# Side-chain changes in a nanobody against an archaeal HigB family toxin

A phenylalanine on a short strand, with two helical tryptophans nearby, marks the binding site on this target, an archaeal HigB family toxin of a type II toxin-antitoxin system. Nothing here is measured in a laboratory: every structure and every effect comes from computational prediction.

Target sequence: MEYSLEFDEGWDHYFKKLDKSMKGRVWKKILQLKGNIPSRHLKKGLDFYVSEIGQYRLCYKIDGKKMAKTIYFVGTHKEYEKWLGI

Starting nanobody, numbered sequentially rather than by an antibody scheme: QVQLVESGGGLVQAGGSLRLSCAASGAISSLESVTWFRQAPGKEREFVAAVALEIGGTTYLPSVKGRFTISRDNAKNTVYLQMSSLKPEDTAVYYCGGSREPLWRGEEYIDYWGQGTQVTVSS

Predicted structure:
């Protein structure tokens, strides 16, 4: 059973900053998200899941009722902390 | 080189439906995404919906989400925009664009453009 994928309205802003090699690595990770893979949920009060791609963080939400994942953010660890407000 | 040809536009009453088609030909293996834009008279061309071809992921302009559905037919190399619950403010020329990257919200990302198809929604 596969998840459908959606991209948040702001996705382009973050993805366009990546170089070609990293865009490819991120895209491969996103393709894996269509499956039922182990996903790390962020702490209480932050309703996101995160995957690590080297120094980069990919953040998304999961709607199990709709079988959908929505991708919101990708960036370096520093950018991720700033995006989260921590 | 990629050619994109839109079809399916026309005149429809508010509340009605239309399905737009974007048929791709040529070096289509280079496409990573297909995007629908629209341009109403006197306005900037605006993003409507996109699909990332490899993974099937989609994104929509918030005002059309739930009313419009982007999909594709792999066998025919065609992307569709199913439009439902149409409103007069949806009146525009609709363009399909092809990109060699999965980036879609700006015109600057689009490498290939179709000719456009007129959609007119009467009140």
């Amino acid at each position: 059973m596969e998840y459908s994928l959606e991209f948040d309205e702001g996705w382009d802003h973050y993805f366009k900053k990546l170089d070609k090699s990293m865009k490819g690595r991120v895209w491969k990770k996103i393709l894996q998200l269509k499956g039922n893979i182990p996903s790390r949920h962020l702490k209480k009060g932050l309703d996101f899941y995160v995957s690590e791609i080297g120094q980069y963080r990919l953040c998304y939400k999961i709607d199990g009722k709709k079988m959908a994942k929505t991708i919101y953010f990708v960036g370096t660890h520093k950018e991720y902390e700033k995006w989260l407000g921590i | 080189q990629v050619q994109l040809v839109e079809s399916g536009g026309g005149l429809v009453q508010a509340g009605g439906s239309l399905r737009l088609s974007c048929a791709a030909s040529g070096a289509i293996s280079s496409l990573e995404s297909v995007t629908w834009f629209r341009q109403a008279p006197g306005k900037e061309r605006e993003f409507v919906a996109a699909v990332a071809l490899e993974i099937g992921g989609t994104t929509y302009l918030p005002s059309v989400k739930g009313r419009f559905t982007i999909s594709r037919d792999n066998a025919k190399n065609t992307v569709y925009l199913q439009m439902s619950s149409l409103k007069p403010e949806d009146t525009a020329v609709y363009y399909c664009g092809g990109s060699r990257e999965p980036l879609w919200r700006g015109e600057e990302y689009i490498d290939y453009w179709g000719q456009g198809t007129q959609v007119t929604v009467s009140s």

That phenylalanine, Phe7, forms a hydrophobic patch with the target's Trp11, Phe15 and Trp27. In the starting model, the binder's CDR2 loop pairs with the target strand at Leu5 and Phe7, while CDR3 reaches across the patch to the charged Glu9, Asp12, Lys16 and Lys23. Each trial alters the best design so far, called the template.

## Trial 1: Glu54Tyr and Thr58Tyr

These CDR2 changes are expected to reduce affinity. Tyr54 rests against target Leu31, which glutamate only grazes, and Tyr58 keeps the backbone hydrogen bonds to target Leu5 and Phe7. Binder Ile55, however, loses contact with Phe7, which may outweigh the new packing.

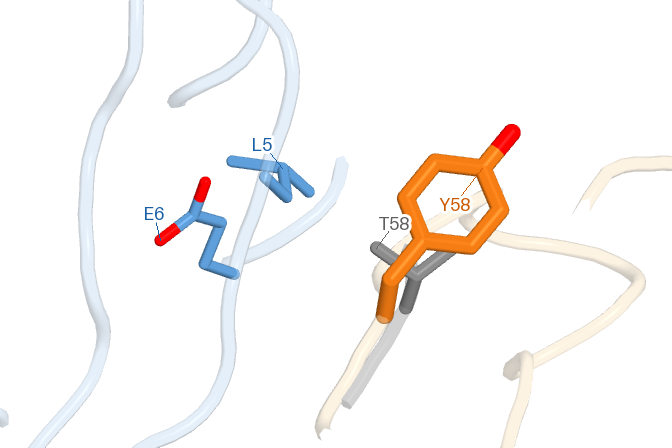
Thr58Tyr beside target Leu5 and Glu6, with the old side chain gray, the new one orange and target residues blue. The close-ups each come from a single predicted structure, whose polar contacts are dashed; some don't hold up in repeat predictions, and the text doesn't count them.

## Trial 2: Ile55Asp, Pro102Ser and Tyr109Trp

By the model, this variant is far less likely to bind, and it has no reliable placement. In the template, Ile55 and Pro102 cover hydrophobic target residues, including Trp27, while Tyr109 is peripheral. Putting polar groups against that surface is a plausible cause.

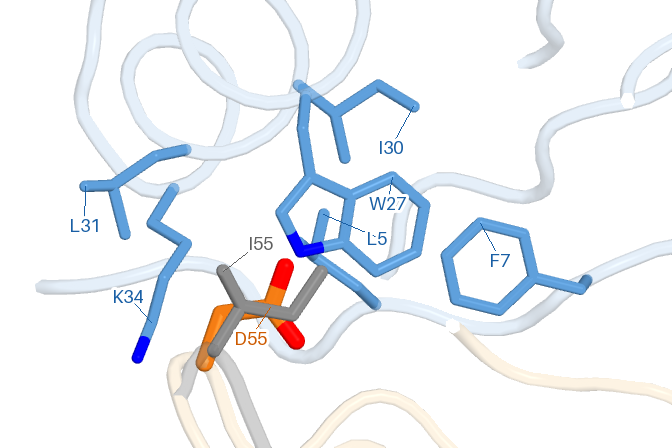
Ile55Asp overlaid on the template's pose, near target Leu5, Phe7, Trp27 and Leu31.

## Trial 3: Glu101Trp, Pro102Ala and Arg105Asn

The modelled interaction gets much weaker, leaving the pose uncertain. Tryptophan cannot reproduce Glu101's salt bridge to target Lys23. The smaller replacements may also sacrifice Pro102's packing against target Phe15 and Trp27, and Arg105's against Glu9 and Asp12.

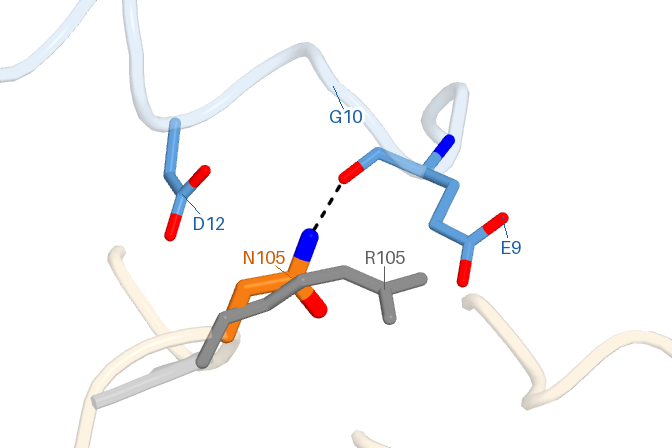
Arg105Asn with target Glu9, Gly10 and Asp12.

## Trial 4: Gly57Asp, Thr59Ile and Arg105Phe

This set is expected to reduce affinity greatly, and no dependable complex emerges. The template's Thr59 and Arg105 hydrogen-bond to the target backbone at Phe7 and Glu9, which nonpolar side chains cannot do. Asp57 may also crowd the strand that glycine skims.

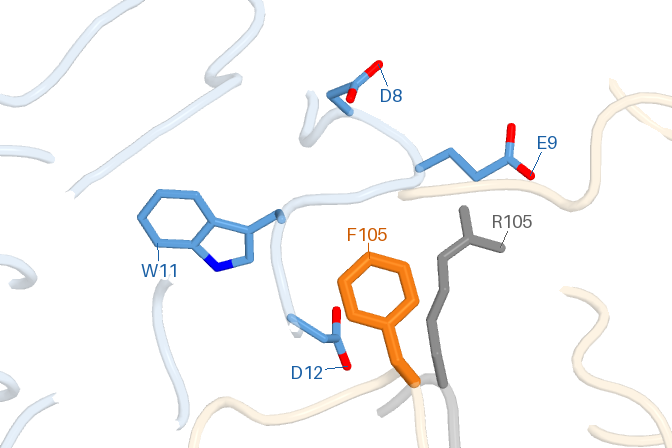
Arg105Phe overlaid on the template's pose, near target Glu9 and Asp12.

## Trial 5: Ile28Thr, Leu103Phe and Trp104Leu

The modelled interaction gets stronger, and this variant becomes the template. Phe103 meets target Asp12, Phe15 and Lys16 as leucine does, but offers a broader face. Leu104 keeps the contact with target Phe7 and the backbone bond to Asp12, while giving up tryptophan's Trp11 contact and side-chain bond to Asp12. Binder Arg105 also loses some contacts. Position 28 in CDR1 has no steady partner, so a better CDR3 fit is the likelier explanation, though no change is isolated.

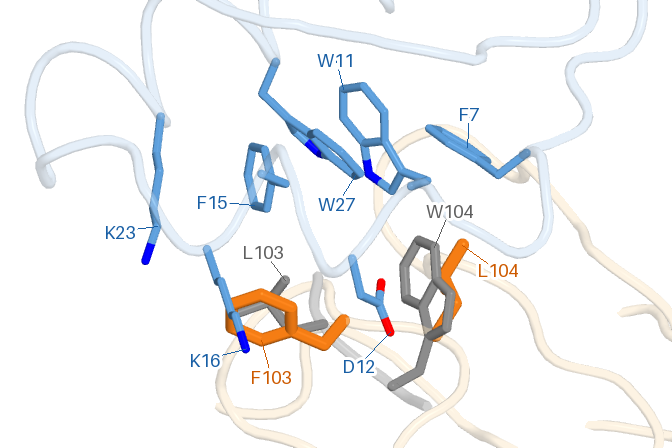
Leu103Phe and Trp104Leu among target Phe7, Trp11, Asp12, Phe15 and Lys16.

## Trial 6: Gly56Leu and Pro102Leu

This pair is expected to enhance affinity greatly, and both changes are carried forward. Where proline lies against target Phe15 and Trp27, Leu102 reaches Phe7 and Phe15 and forms a backbone hydrogen bond to Trp11. Leucine has the backbone NH that proline lacks, and more freedom, which may let CDR3 settle into the aromatic patch. Leu56 only brushes target Leu5 and Lys34, but could contribute. Target Trp27 gains a hydrogen bond from binder Glu32 and packs against Glu54 instead of Ala52.

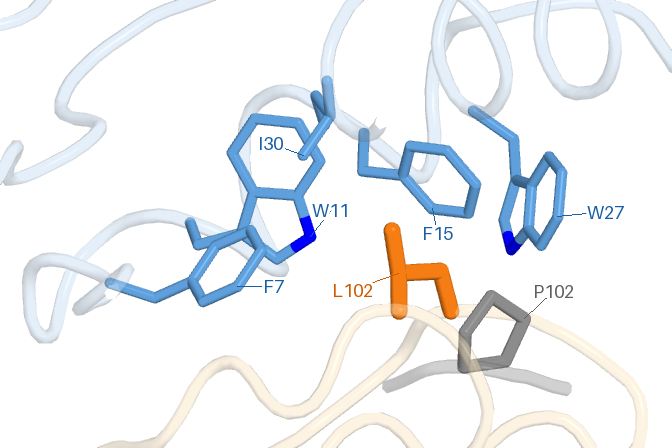
Pro102Leu among target Phe7, Trp11, Phe15 and Trp27.

## Trial 7: Gly57Asn and Glu101Lys

Binding becomes far less likely by the model, which cannot place the nanobody with confidence. Lys101 puts a positive charge where glutamate pairs with target Lys23, so repulsion is plausible. Asn57 also adds bulk beside the target strand.

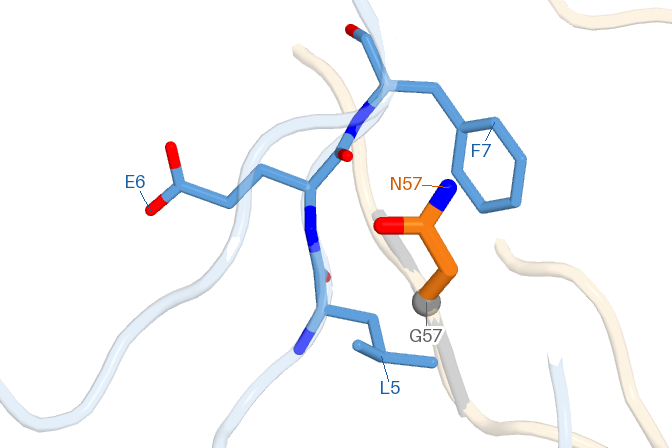
Gly57Asn overlaid on the template's pose, beside target Leu5, Glu6 and Phe7.

## Trial 8: Ser29Phe, Leu56Gly and Leu102Pro

Here the modelled interaction gets weaker. Proline returns to target Phe15 and Trp27, without leucine's Phe7 contact or bond to Trp11, and Gly56 no longer reaches target Lys34. Neither residue at binder position 29 makes lasting contact, so the result supports the pair introduced in trial 6.

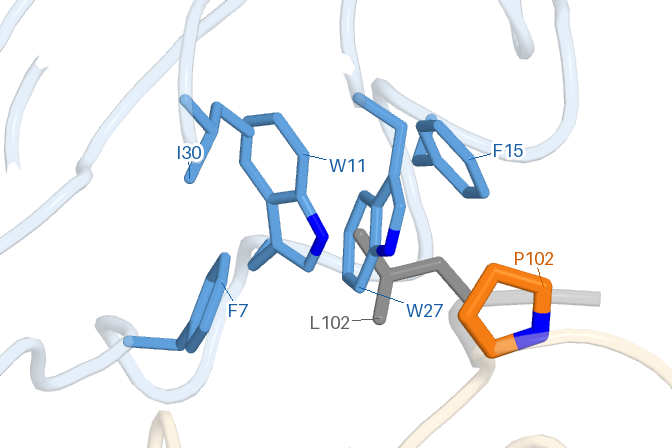
Leu102Pro among target Phe7, Trp11, Phe15 and Trp27.

## Trial 9: Thr58Arg, Leu102Tyr and Arg105Ser

A large reduction in affinity is expected, with no trustworthy pose. Tyrosine may be too bulky or polar for leucine's place against target Phe7 and Phe15. Alternatively, Ser105 may fall short of target Glu9, or Arg58 may disturb the strand pairing.

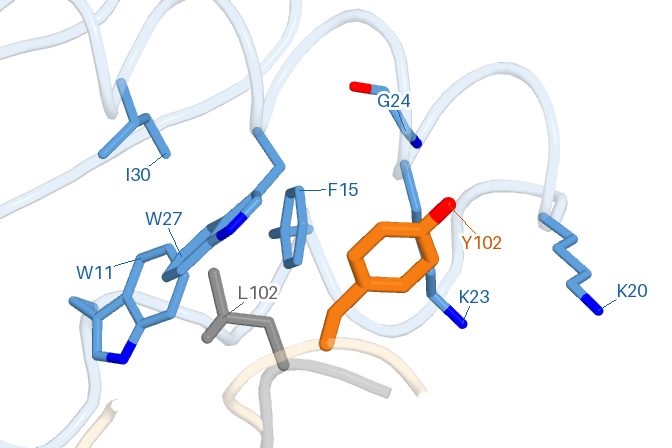
Leu102Tyr with target Trp11, Phe15, Lys23 and Trp27.

## Trial 10: Gly57Trp and Gly106Tyr

The model finds this variant far less likely to bind and gives no clear arrangement. In the template, Gly57 skims target Leu5 and Phe7, and Gly106 bonds through its backbone to target Asp12. Large rings could clash here or distort the loops.

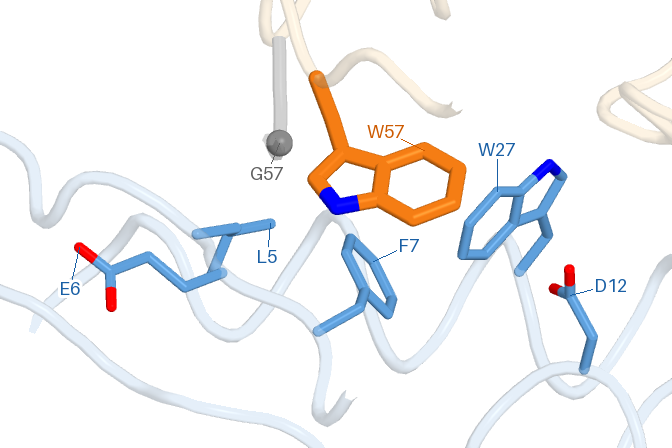
Gly57Trp with target Leu5, Phe7 and Trp27.

## Trial 11: Glu32Gln and Ser33Ala

These CDR1 changes are expected to enhance affinity, and both join the template. Gln32 only grazes target Trp27, to which glutamate hydrogen-bonds, and position 33 has no steady partner before or after. Binder Leu102 gains packing against target Trp11, hinting at an indirect effect; the local contacts do not explain the gain.

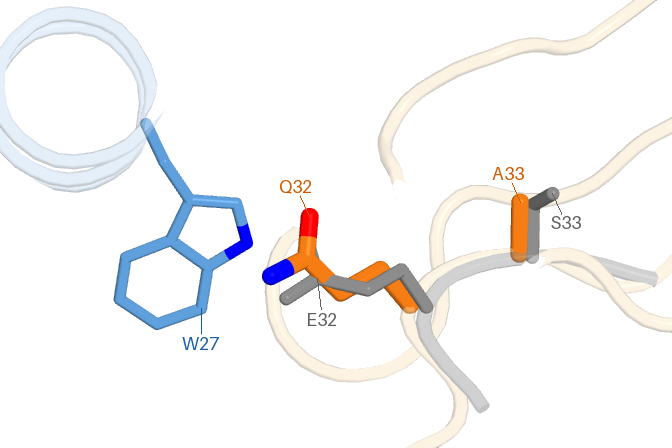
Glu32Gln and Ser33Ala with target Trp27.

## Trial 12: Leu102Gly and Leu104His

The modelled interaction weakens sharply, and the pose is unresolved. Both template leucines touch target Phe7 and Trp11, with Leu102 also covering Phe15. Removing one side chain and making the other polar probably strips the interface of its hydrophobic core.

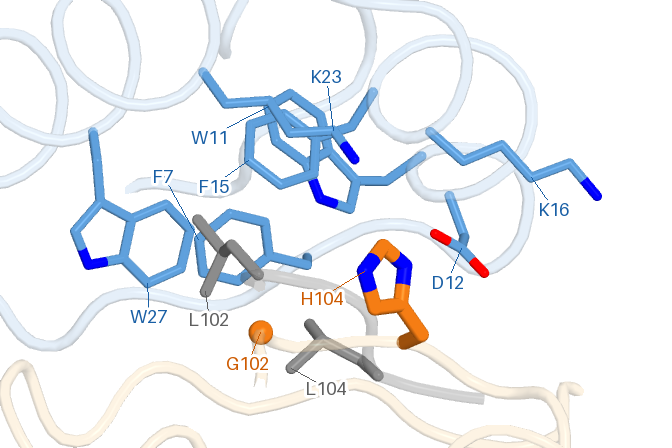
Leu102Gly and Leu104His with target Phe7, Trp11, Asp12 and Phe15.

## Trial 13: Leu104Pro and Tyr109Asp

This pair is expected to reduce affinity greatly. Pro104 loses leucine's packing against target Phe7 and Trp11 and, lacking an NH, cannot donate a backbone bond to Asp12. Asp109 trades tyrosine's packing against target Asp12 and Lys16 for a salt bridge to Lys16, which evidently does not compensate.

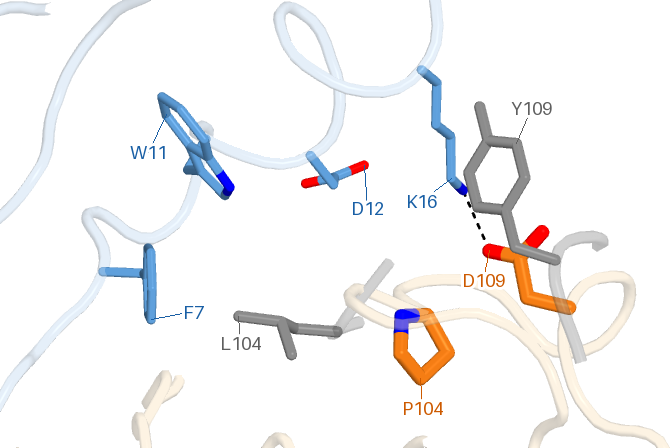
Leu104Pro and Tyr109Asp with target Phe7, Trp11, Asp12 and Lys16.

## Trial 14: Thr59Tyr and Glu101Asp

By the model, binding is far less likely, and no convincing complex forms. Asp101 keeps the charge but may be too short to reach target Lys23. Tyr59 holds its hydroxyl much farther out than threonine, probably forfeiting the bond to the target's Phe7 backbone.

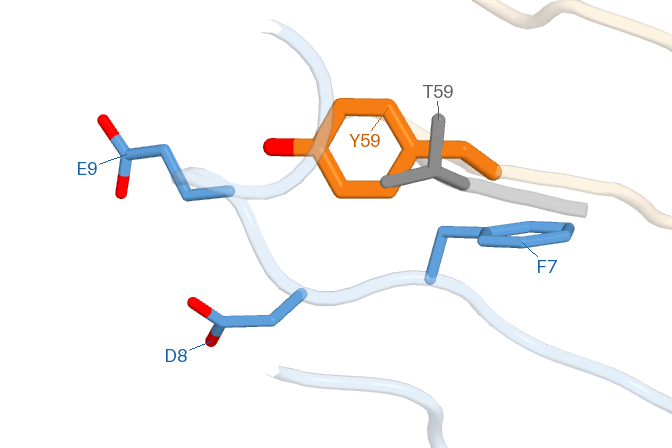
Thr59Tyr beside target Phe7, Asp8 and Glu9.

## Trial 15: Leu102Pro and Leu104Trp

Restoring these starting residues makes the modelled interaction much weaker. Pro102 loses contact with target Phe7 and Trp11. Trp104 still touches both, but neither it nor Gly106 keeps a backbone bond to target Asp12. The leucines appear to combine packing with a favorable backbone position.

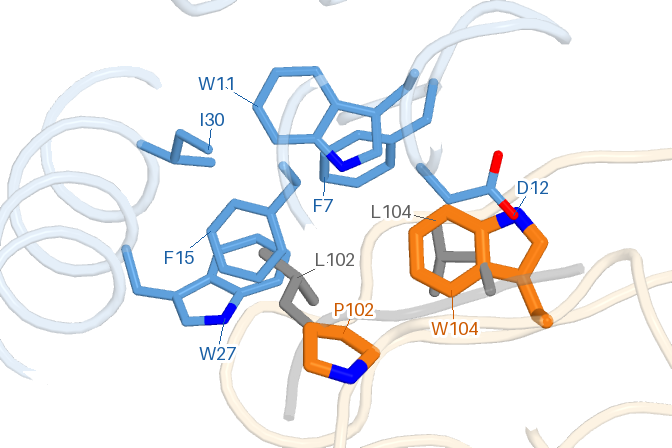
Leu102Pro and Leu104Trp among target Phe7, Trp11, Asp12, Phe15 and Trp27.

## Trial 16: Leu56Gly, Leu104Ile and Gly106Arg

Affinity is expected to fall steeply. Yet Ile104 retains leucine's contacts, Arg106 keeps the backbone bond to target Asp12, and binder Arg105 gains a salt bridge to target Glu9. Position 56 loses its light contacts and Thr59 its packing against target Phe7, but these losses hardly explain so large an effect.

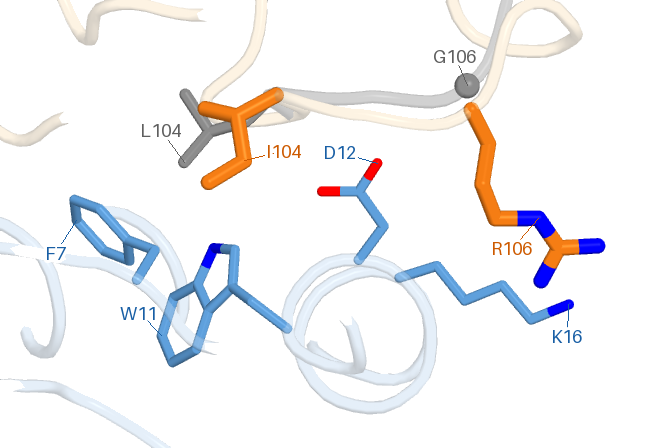
Leu104Ile and Gly106Arg with target Phe7, Trp11, Asp12 and Lys16.

## Trial 17: Thr58Asp and Leu104Val

This variant is far less likely to bind, by the model, and lacks a reliable pose. Valine may be too short to match leucine's reach to target Phe7 and Trp11. Asp58 is a poor strand former and would bring negative charge near target Glu6.

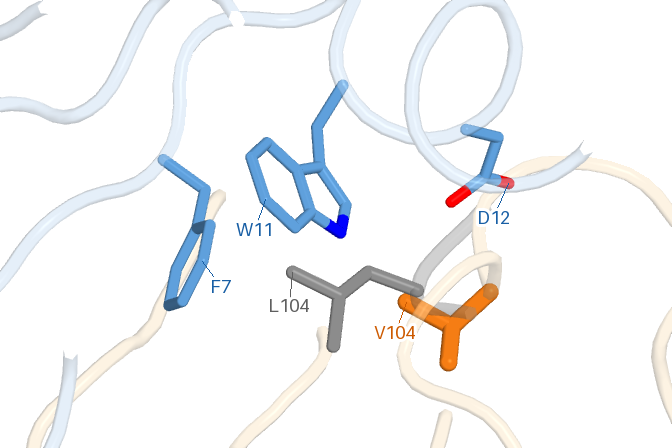
Leu104Val overlaid on the template's pose, near target Phe7, Trp11 and Asp12.

## Trial 18: Gln32Asn and Thr58Met

The modelled interaction gets much weaker. Asn32 still grazes target Trp27, and Met58 keeps the backbone bonds to target Leu5 and Phe7, so the contacts offer no clear reason. Threonine's preference for strand conformations may matter.

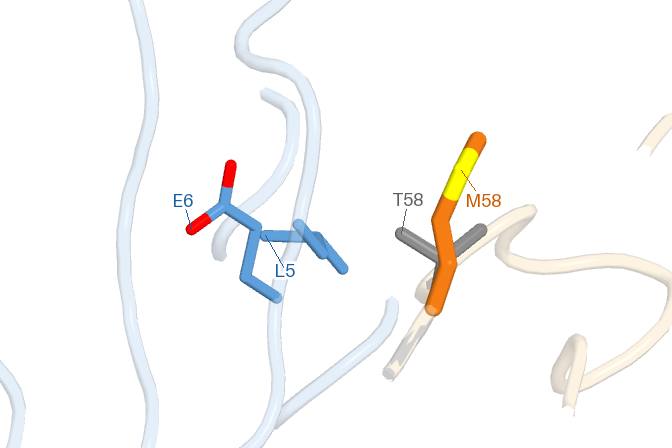
Thr58Met beside target Leu5 and Glu6.

## What this target wants from a binder

The best design comes from trial 11 and is predicted to be far more likely to bind than the start, with a confidently modelled interface. It carries Ile28Thr, Glu32Gln, Ser33Ala, Gly56Leu, Pro102Leu, Leu103Phe and Trp104Leu.

Final sequence: QVQLVESGGGLVQAGGSLRLSCAASGATSSLQAVTWFRQAPGKEREFVAAVALEILGTTYLPSVKGRFTISRDNAKNTVYLQMSSLKPEDTAVYYCGGSRELFLRGEEYIDYWGQGTQVTVSS

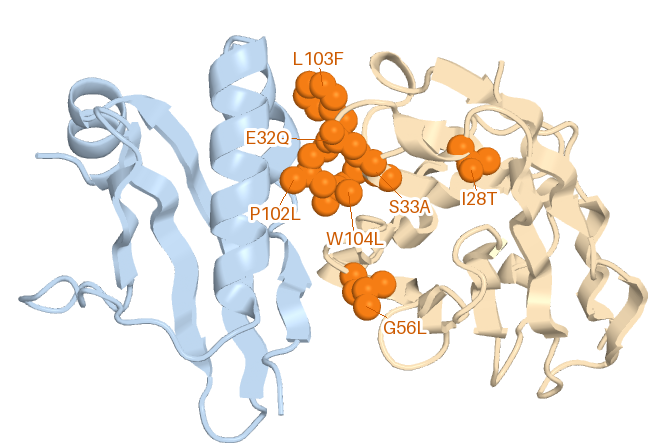
The final complex, with the target pale blue, the binder pale orange and side chains that differ from the start as orange spheres.

In CDR3, the predictions favor leucines at 102 and 104 over target Phe7 and Trp11, with Phe103 against target Phe15 and Lys16. Around this core, the backbone of binder residues 104 to 106 bonds to target Asp12, Tyr109 packs alongside, and Glu101 pairs with target Lys23.

In CDR2, they favor hydrophobic Ile55 against target Leu5, Trp27 and Ile30, glycine at 57, and threonines at 58 and 59 along the target strand.

They disfavor designs with proline at 102 or 104, small or polar replacements in the hydrophobic core, bulk at 57 or 106, or a shortened or reversed charge at 101. Because every trial combines changes, these position-by-position preferences remain inferences.